The target is a PRELI/MSF1 domain-containing protein from Fusarium.

Target sequence: MKVFSNKVTYNYSWDEVSTANWTKYGPWNNKSEHVIAVDTLSREVDPATGILRTERLITCKQTVPDWIKTIIGGTGDESFMYEASYVDPINKTVTMVSQNLTWSNLVNVQEEVVYKPLGDHQTQFIQNANITALCGGWQRIKNSIEDTMVSRFRENAVKGREGFERVLMMSRKAFAEEKARQIL

Starting minibinder sequence: NKKKLEKLAKSFLQEMDELDKQYDEVAKKYKEADEDDKEDIEDEEIAVMSAMYKLQLKFYDEFGKLMQ

Folding the sequences together gives this model.
């Protein structure tokens, strides 16, 4: 098992971050070209807590190197990820949990992301991921698969964070322009 | 307050689904548009996204008031 951990501060309020989560894979996110499709499987609000739960199926271009495909015996050009997000308006958190569906009996990738306020104008992003090769065979090969997948995950995580910040920036700009026109 | 909370949650989900439909329609327009028309369609996208943002903020406020 290999772990990836990251913590970043966005200079955006929790309200801005939690609302931008709805459209994070939209056209303003120019860092998601490897994402082929995003399908909302369910959306629910718990009336007792106000927590908005959204399940998504995310279809991506397969980014696993050919040498790993050869070892695992995989042939697809696409990979599928499950994502569940929880927006808690009372406790001011956004929690996102995701895992791979493709090759899940051979490799397991689990991620948790938490957004929580850091004062009125900042939001803390906390990311943890675990990557475990489950395939049978030699430990050196399992370690090499895990190391490669951690490297790919890190690269995609950077792109994901950059893309989400662009969505936040465009949203803030759009609201500022709308407000200025109403005043004038 | 249980009935009010259930009504608020249902209304919020219904409005979210309506805005998702509007967003999908605008995204399709953008994909199919001539370059000359894309700026106007981007303004329409901003309007739909602004409505989405405002809907969630309204829900936070209304839900918070009922939980007091």
């Amino acid at each position: 098992m290999k772990v990836f951990s990251n913590k970043v501060t966005y200079n955006y309020s929790w309200d801005e971050v939690s609302t931008a989560n709805w459209t994070k894979y939209g056209p303003w996110n120019n860092k998601s070209e490897h994402v082929i499709a995003v399908d909302t499987l369910s959306r629910e609000v718990d009336p007792a807590t106000g927590i908005l739960r959204t399940e998504r199926l995310i279809t991506c271009k397969q980014t696993v190197p050919d040498w790993i495909k050869t070892i695992i015996g995989g042939t697809g050009d696409e990979s599928f990820m499950y994502e569940a997000s929880y927006v808690d308006p009372i406790n001011k958190t956004v929690t996102m949990v995701s895992q791979n569906l493709t090759w899940s009996n051979l490799v397991n990738v689990q991620e948790e992301v938490v957004y929580k306020p850091l004062g009125d104008h900042q939001t803390q992003f906390i990311q943890n991921a675990n990557i475990t090769a489950l395939c049978g065979g030699w430990q050196r090969i399992k370690n090499s698969i895990e190391d490669t997948m951690v490297s790919r995950f890190r690269e995609n995580a950077v792109k994901g964070r950059e893309g989400f910040e662009r969505v936040l920036m465009m949203s803030r700009k759009a609201f500022a322009e709308e407000k200025a026109r109403q005043i004038l | 307050n249980k009935k009010k909370l259930e009504k608020l949650a249902k209304s919020f989900l219904q409005e979210m689904d309506e805005l998702d439909k509007q967003y999908d329609e605008v995204a399709k327009k953008y994909k199919e548009a001539d370059e000359d028309d894309k700026e106007d369609i981007e303004d329409e996208e901003i309007a739909v996204m602004s409505a989405m943002y405002k809907l969630q903020l309204k829900f936070y406020d209304e839900f918070g008031k009922l939980m007091q």

The structures and the effects of every edit are computed predictions, not measurements.

The first design, G64F, shows essentially unchanged predicted binding. G64, on the binder's second helix, only grazes the target's I90, while phenylalanine rests against both P89 and I90. Small losses elsewhere may offset that gain, and the starting design remains the incumbent, the best so far.

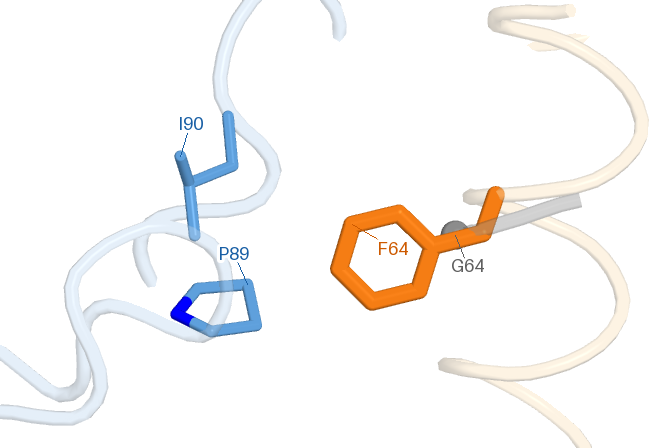
G64F beside target P89 and I90, with the old side chain in gray, the new one in orange and target residues in blue. Each close-up shows one of several predicted models, with close polar atoms joined by dashes; the text follows the consensus of the predictions, so the two can differ.

In the model, E18K with Q56R appears to leave the binder far worse at binding. Position 18, on the first helix, has no lasting target contact either way. At 56, packing against target T19 gives way to a hydrogen bond with the backbone of target S18. A long, charged side chain may fit poorly here, though the edits are not separated.

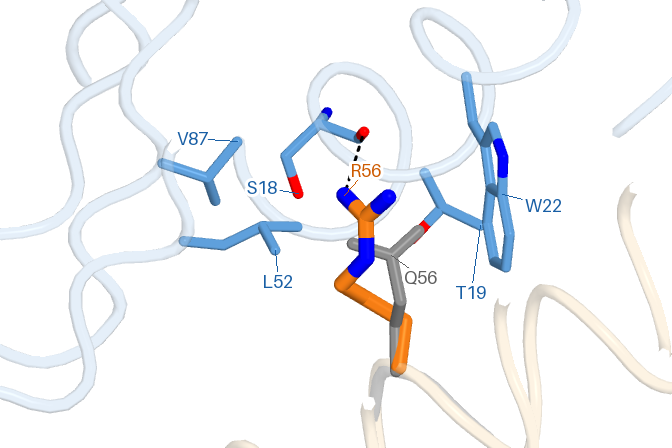
Q56R near target S18, T19 and W22.

Set against the incumbent, Y53H with Y60Q is predicted to bind far more weakly. H53 keeps tyrosine's contacts with target T19 and F175 and adds a hydrogen bond to S171. Q60 still meets target W14 and P89 but loses V87 and the hydrogen bond to S18, making it the likelier culprit.

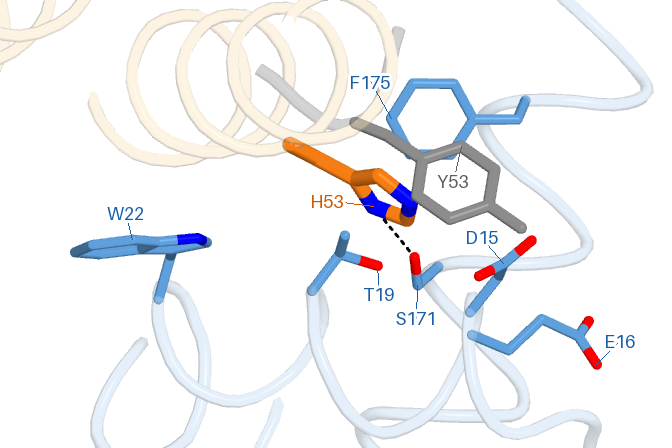
Y53H among target T19, S171 and F175.

The L57F design shows about the same predicted binding. Leucine lies against target D15 and T19, whereas phenylalanine finds no stable partner. Either those contacts matter little or small rearrangements elsewhere compensate.

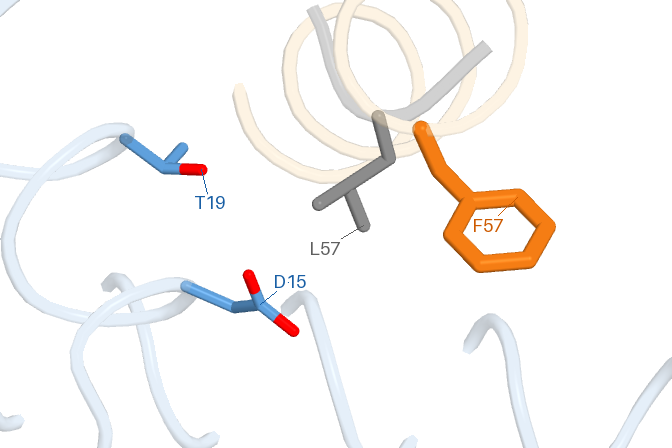
L57F near target D15 and T19.

Together, E6N, I46L, M52Q and F63A leave modelled binding much weaker. L46 adds a contact with target F175, but N6 lets go of target P47, and Q52 only brushes target W22 and T23, where methionine sat snugly. A63 trades the ring's contacts with target P47, T49, G50 and I90 for P89 alone. Lost nonpolar packing is a plausible cause, though no single edit can be blamed.

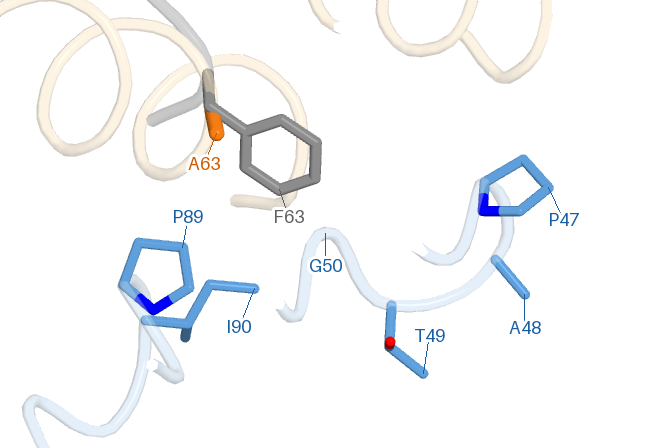
F63A amid target P47, T49, G50, P89 and I90.

A9E with L55K comes out far below the incumbent in predicted binding. A9 tucks against target V45 and P47, and L55 skims target W22. The edited binder cannot be placed reliably, so there are no new contacts to read. Glutamate may be too large and charged for alanine's niche.

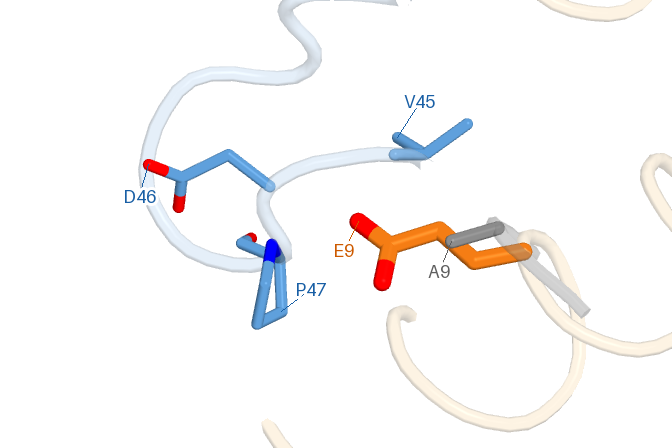
A9E beside target V45, D46 and P47.

K54Y shows reduced predicted binding. Lysine forms a salt bridge with target E178, while tyrosine simply lies against E178 and F175. The charge pair seems to be worth more than the added ring.

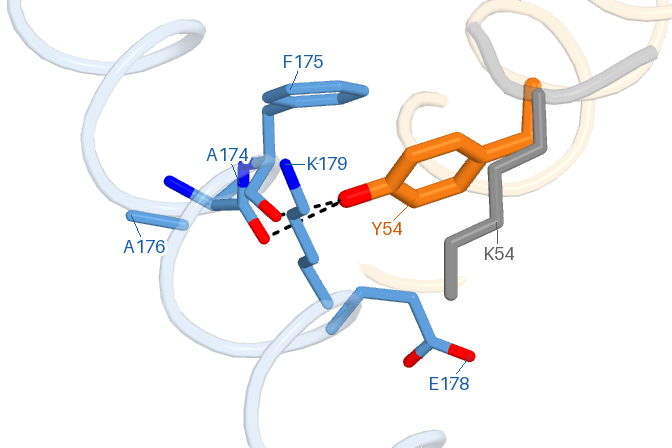
K54Y near target F175 and E178.

In the model, L13Y makes the binder worse at binding. Leucine spans R43, E44 and V45 on a target strand, but tyrosine reaches only R43. The binder's M16, L19 and D20 also lose contacts, suggesting that the larger side chain disturbs how the first helix sits.

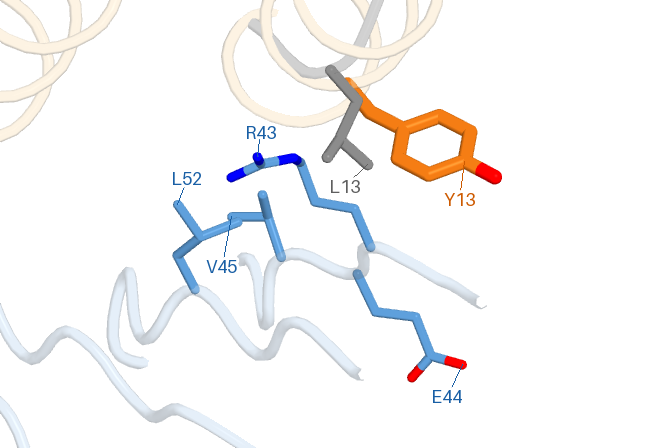
L13Y alongside target R43, E44 and V45.

Compared with the incumbent, Y60N is predicted to bind less well. Tyrosine touches target W14, V87 and P89 and hydrogen-bonds to S18, while asparagine keeps only P89. A short, polar side chain appears to be a poor match for this largely nonpolar patch.

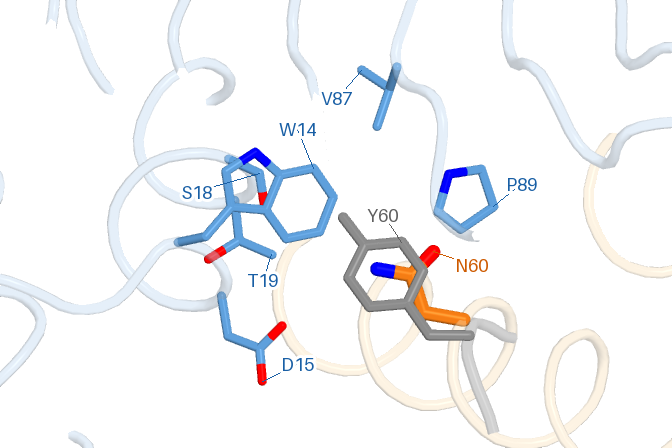
Y60N among target W14, S18, V87 and P89.

M49V shows improved predicted binding. Methionine contacts target T23 and W28. Valine keeps only W28, and the binder's Y53 now packs against T23. The shorter side chain may give its neighbour room to settle. This design becomes the incumbent.

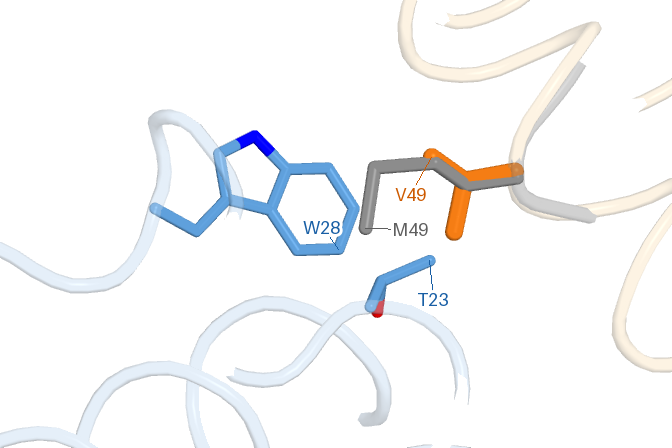
M49V beside target T23 and W28.

Combining D43W, E45R, V49A and Y60F leaves modelled binding far weaker. In the incumbent, D43 hardly reaches target R181, E45 and V49 both engage target W28, and Y60 hydrogen-bonds to target S18. No dependable bound arrangement emerges after the edits, so contacts cannot say which does the damage.

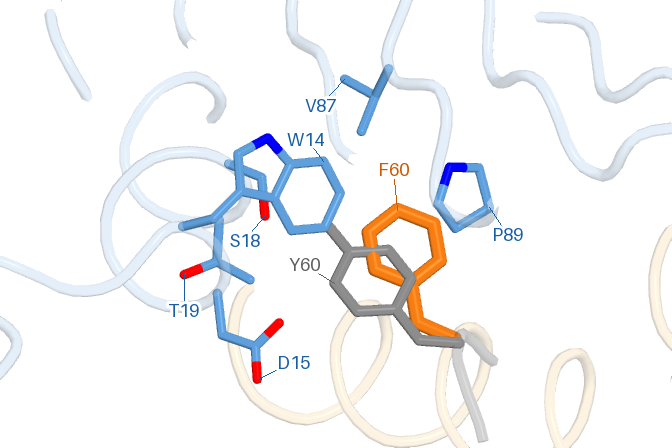
Y60F near target W14, S18, V87 and P89.

K7A with Y53H is hard to distinguish from the incumbent in predicted binding. Position 7 has no steady partner on the target before or after. H53 keeps target T19 and S171, gives up A20, T23 and F175, and hydrogen-bonds to the T19 backbone. This tolerance adds to the suspicion that Y60Q drove the earlier loss, although the background now differs.

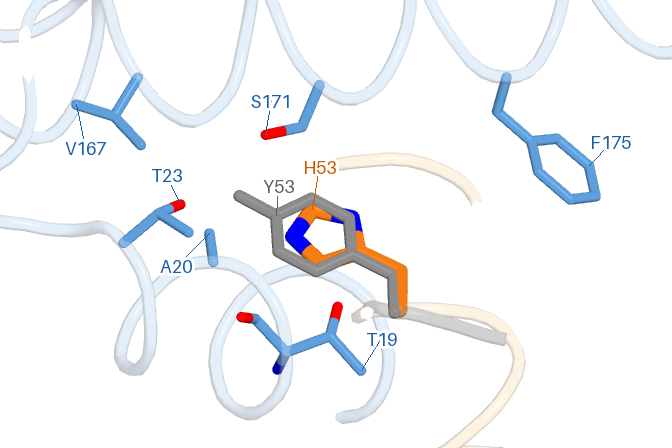
Y53H among target T19, T23, S171 and F175.

The design with E45L and Y53R shows stronger predicted binding. L45 loses glutamate's hydrogen bond to target W28 but stays against its ring, a natural partner for leucine. R53 keeps target T19 and F175 from tyrosine's wider set of contacts and brings a positive charge near target E16. Elsewhere, binder Y30, E42 and S50 gain contacts with target P27, W28 and A174, respectively. Either edit could be responsible, and both join M49V in the incumbent.

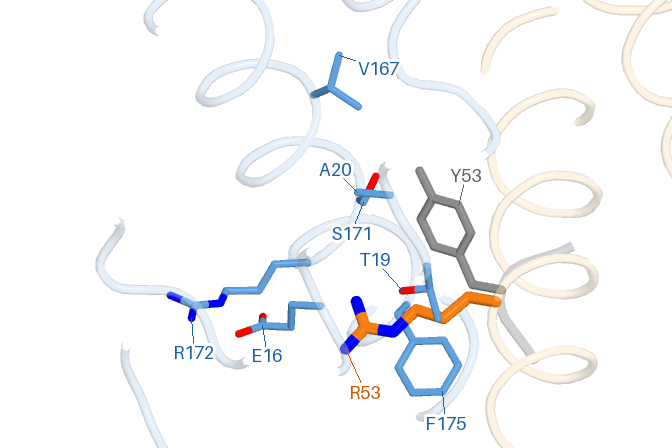
Y53R near target E16, T19 and F175.

In the model, A27S leaves the binder no better or worse. Alanine and serine both rest on target P27, so the hydroxyl appears to add little.

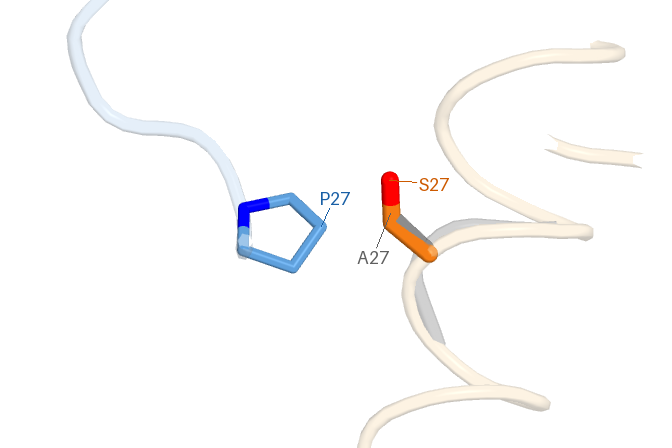
A27S beside target P27.

Against the incumbent, Y23F with Y60S has inferior predicted binding. F23 retains target T23 and adds G26. S60 gives up tyrosine's packing and hydrogen bond, scarcely reaching target P89. That echoes Y60N, though Y23F may contribute.

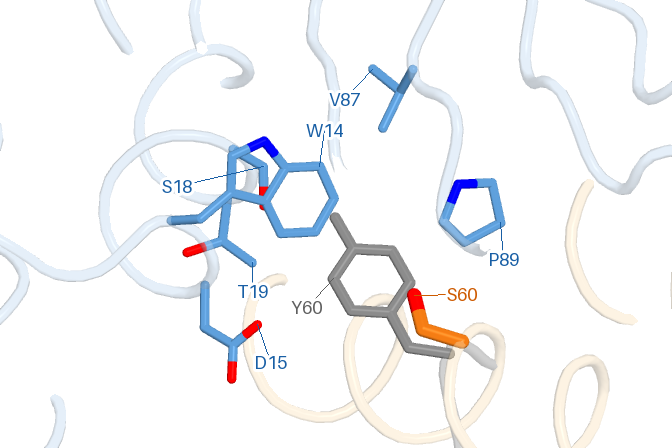
Y60S amid target W14, S18, V87 and P89.

The design carrying L13E, D17P, D20E and Y23I shows reduced predicted binding. E13 gains a hydrogen bond to the backbone of target V45 but loses R43. P17 drops a salt bridge to target R43, while E20 keeps its own but loses the hydrogen bond to target W22. I23 all but leaves target T23. Proline may also distort the helix, but these effects cannot be untangled.

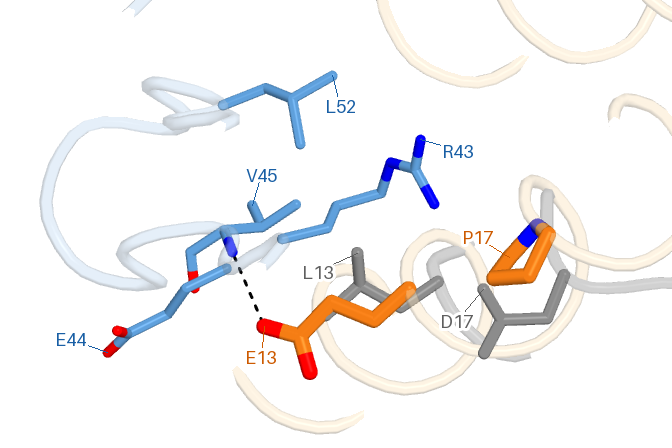
L13E and D17P alongside target R43, E44 and V45.

Together, M16V, A47R, Q56L and Y60A appear to make the modelled binder better at binding. V16 preserves methionine's contacts with target W22, R43 and L52. L56 adds target S18 to the T19 and W22 that glutamine touched. A60 keeps target W14 and P89 while losing V87 and the S18 hydrogen bond. A47 only grazed target E178, and R47 sits near the like charge of target R181, which hardly explains a gain. Perhaps nonpolar leucine and alanine jointly make up for the missing tyrosine, but no edit is isolated. All four enter the incumbent.

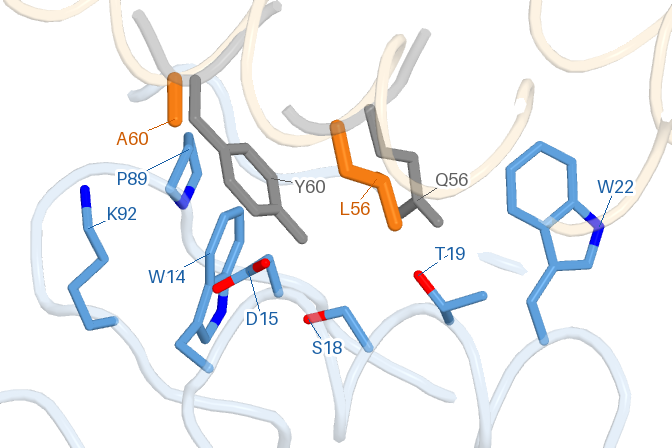
Y60A and Q56L among target W14, S18, T19, W22 and P89.

Set against that incumbent, I46K is about level in predicted binding. Lysine keeps isoleucine's contact with target A174 and adds W28 and a salt bridge to E177, while binder L56 loses target W22. The changes may cancel, and the edit is not kept.

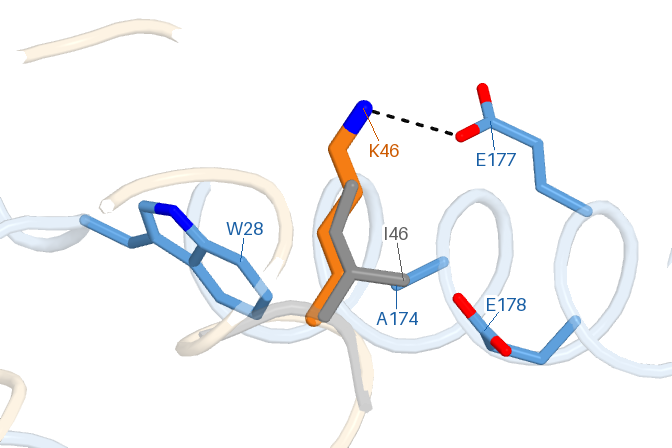
I46K near target W28, A174 and E177.

The best design overall carries M16V, E45L, A47R, M49V, Y53R, Q56L and Y60A. Its interface is modelled with confidence, and it is predicted to bind far better than the start.

Final sequence: NKKKLEKLAKSFLQEVDELDKQYDEVAKKYKEADEDDKEDIEDELIRVVSAMRKLLLKFADEFGKLMQ

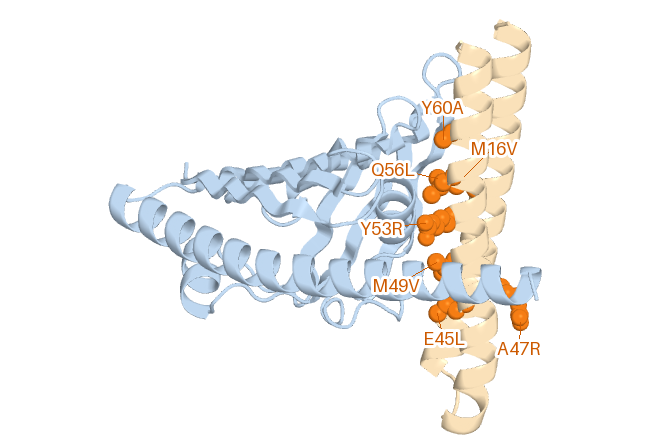
The final complex, with the target in pale blue, the binder in pale orange and side chains that differ from the start as orange spheres.

On the binder's first helix, the predictions favor a nonpolar face of A9, F12, L13, V16 and L19, covering the target's R43 to P47 stretch, L52 and W22. Leucine does better than tyrosine at 13. The best design also retains acidic D17 and D20 to pair with target R43.

On the second helix, they favor aliphatic L45 and V49 against target W28, M52 and L56 against target W22, and the ring of F63 between the target loops holding P47 and I90. Positive charge suits binder positions 53 and 54. In the final model, R53 forms salt bridges with target D15 and E16, while K54, first paired with target E178, meets F175 and Q182. Of the retained edits, only M49V is shown to help by itself.

The predictions argue against short polar residues at binder position 60, where tyrosine works and alanine does too alongside its companion edits. More tentatively, since these edits come in groups, they disfavor charge at 9 or 56, proline at 17, and stripping nonpolar surface from 52 or 63. Extra contacts alone, as with G64F and I46K, need not improve predicted binding.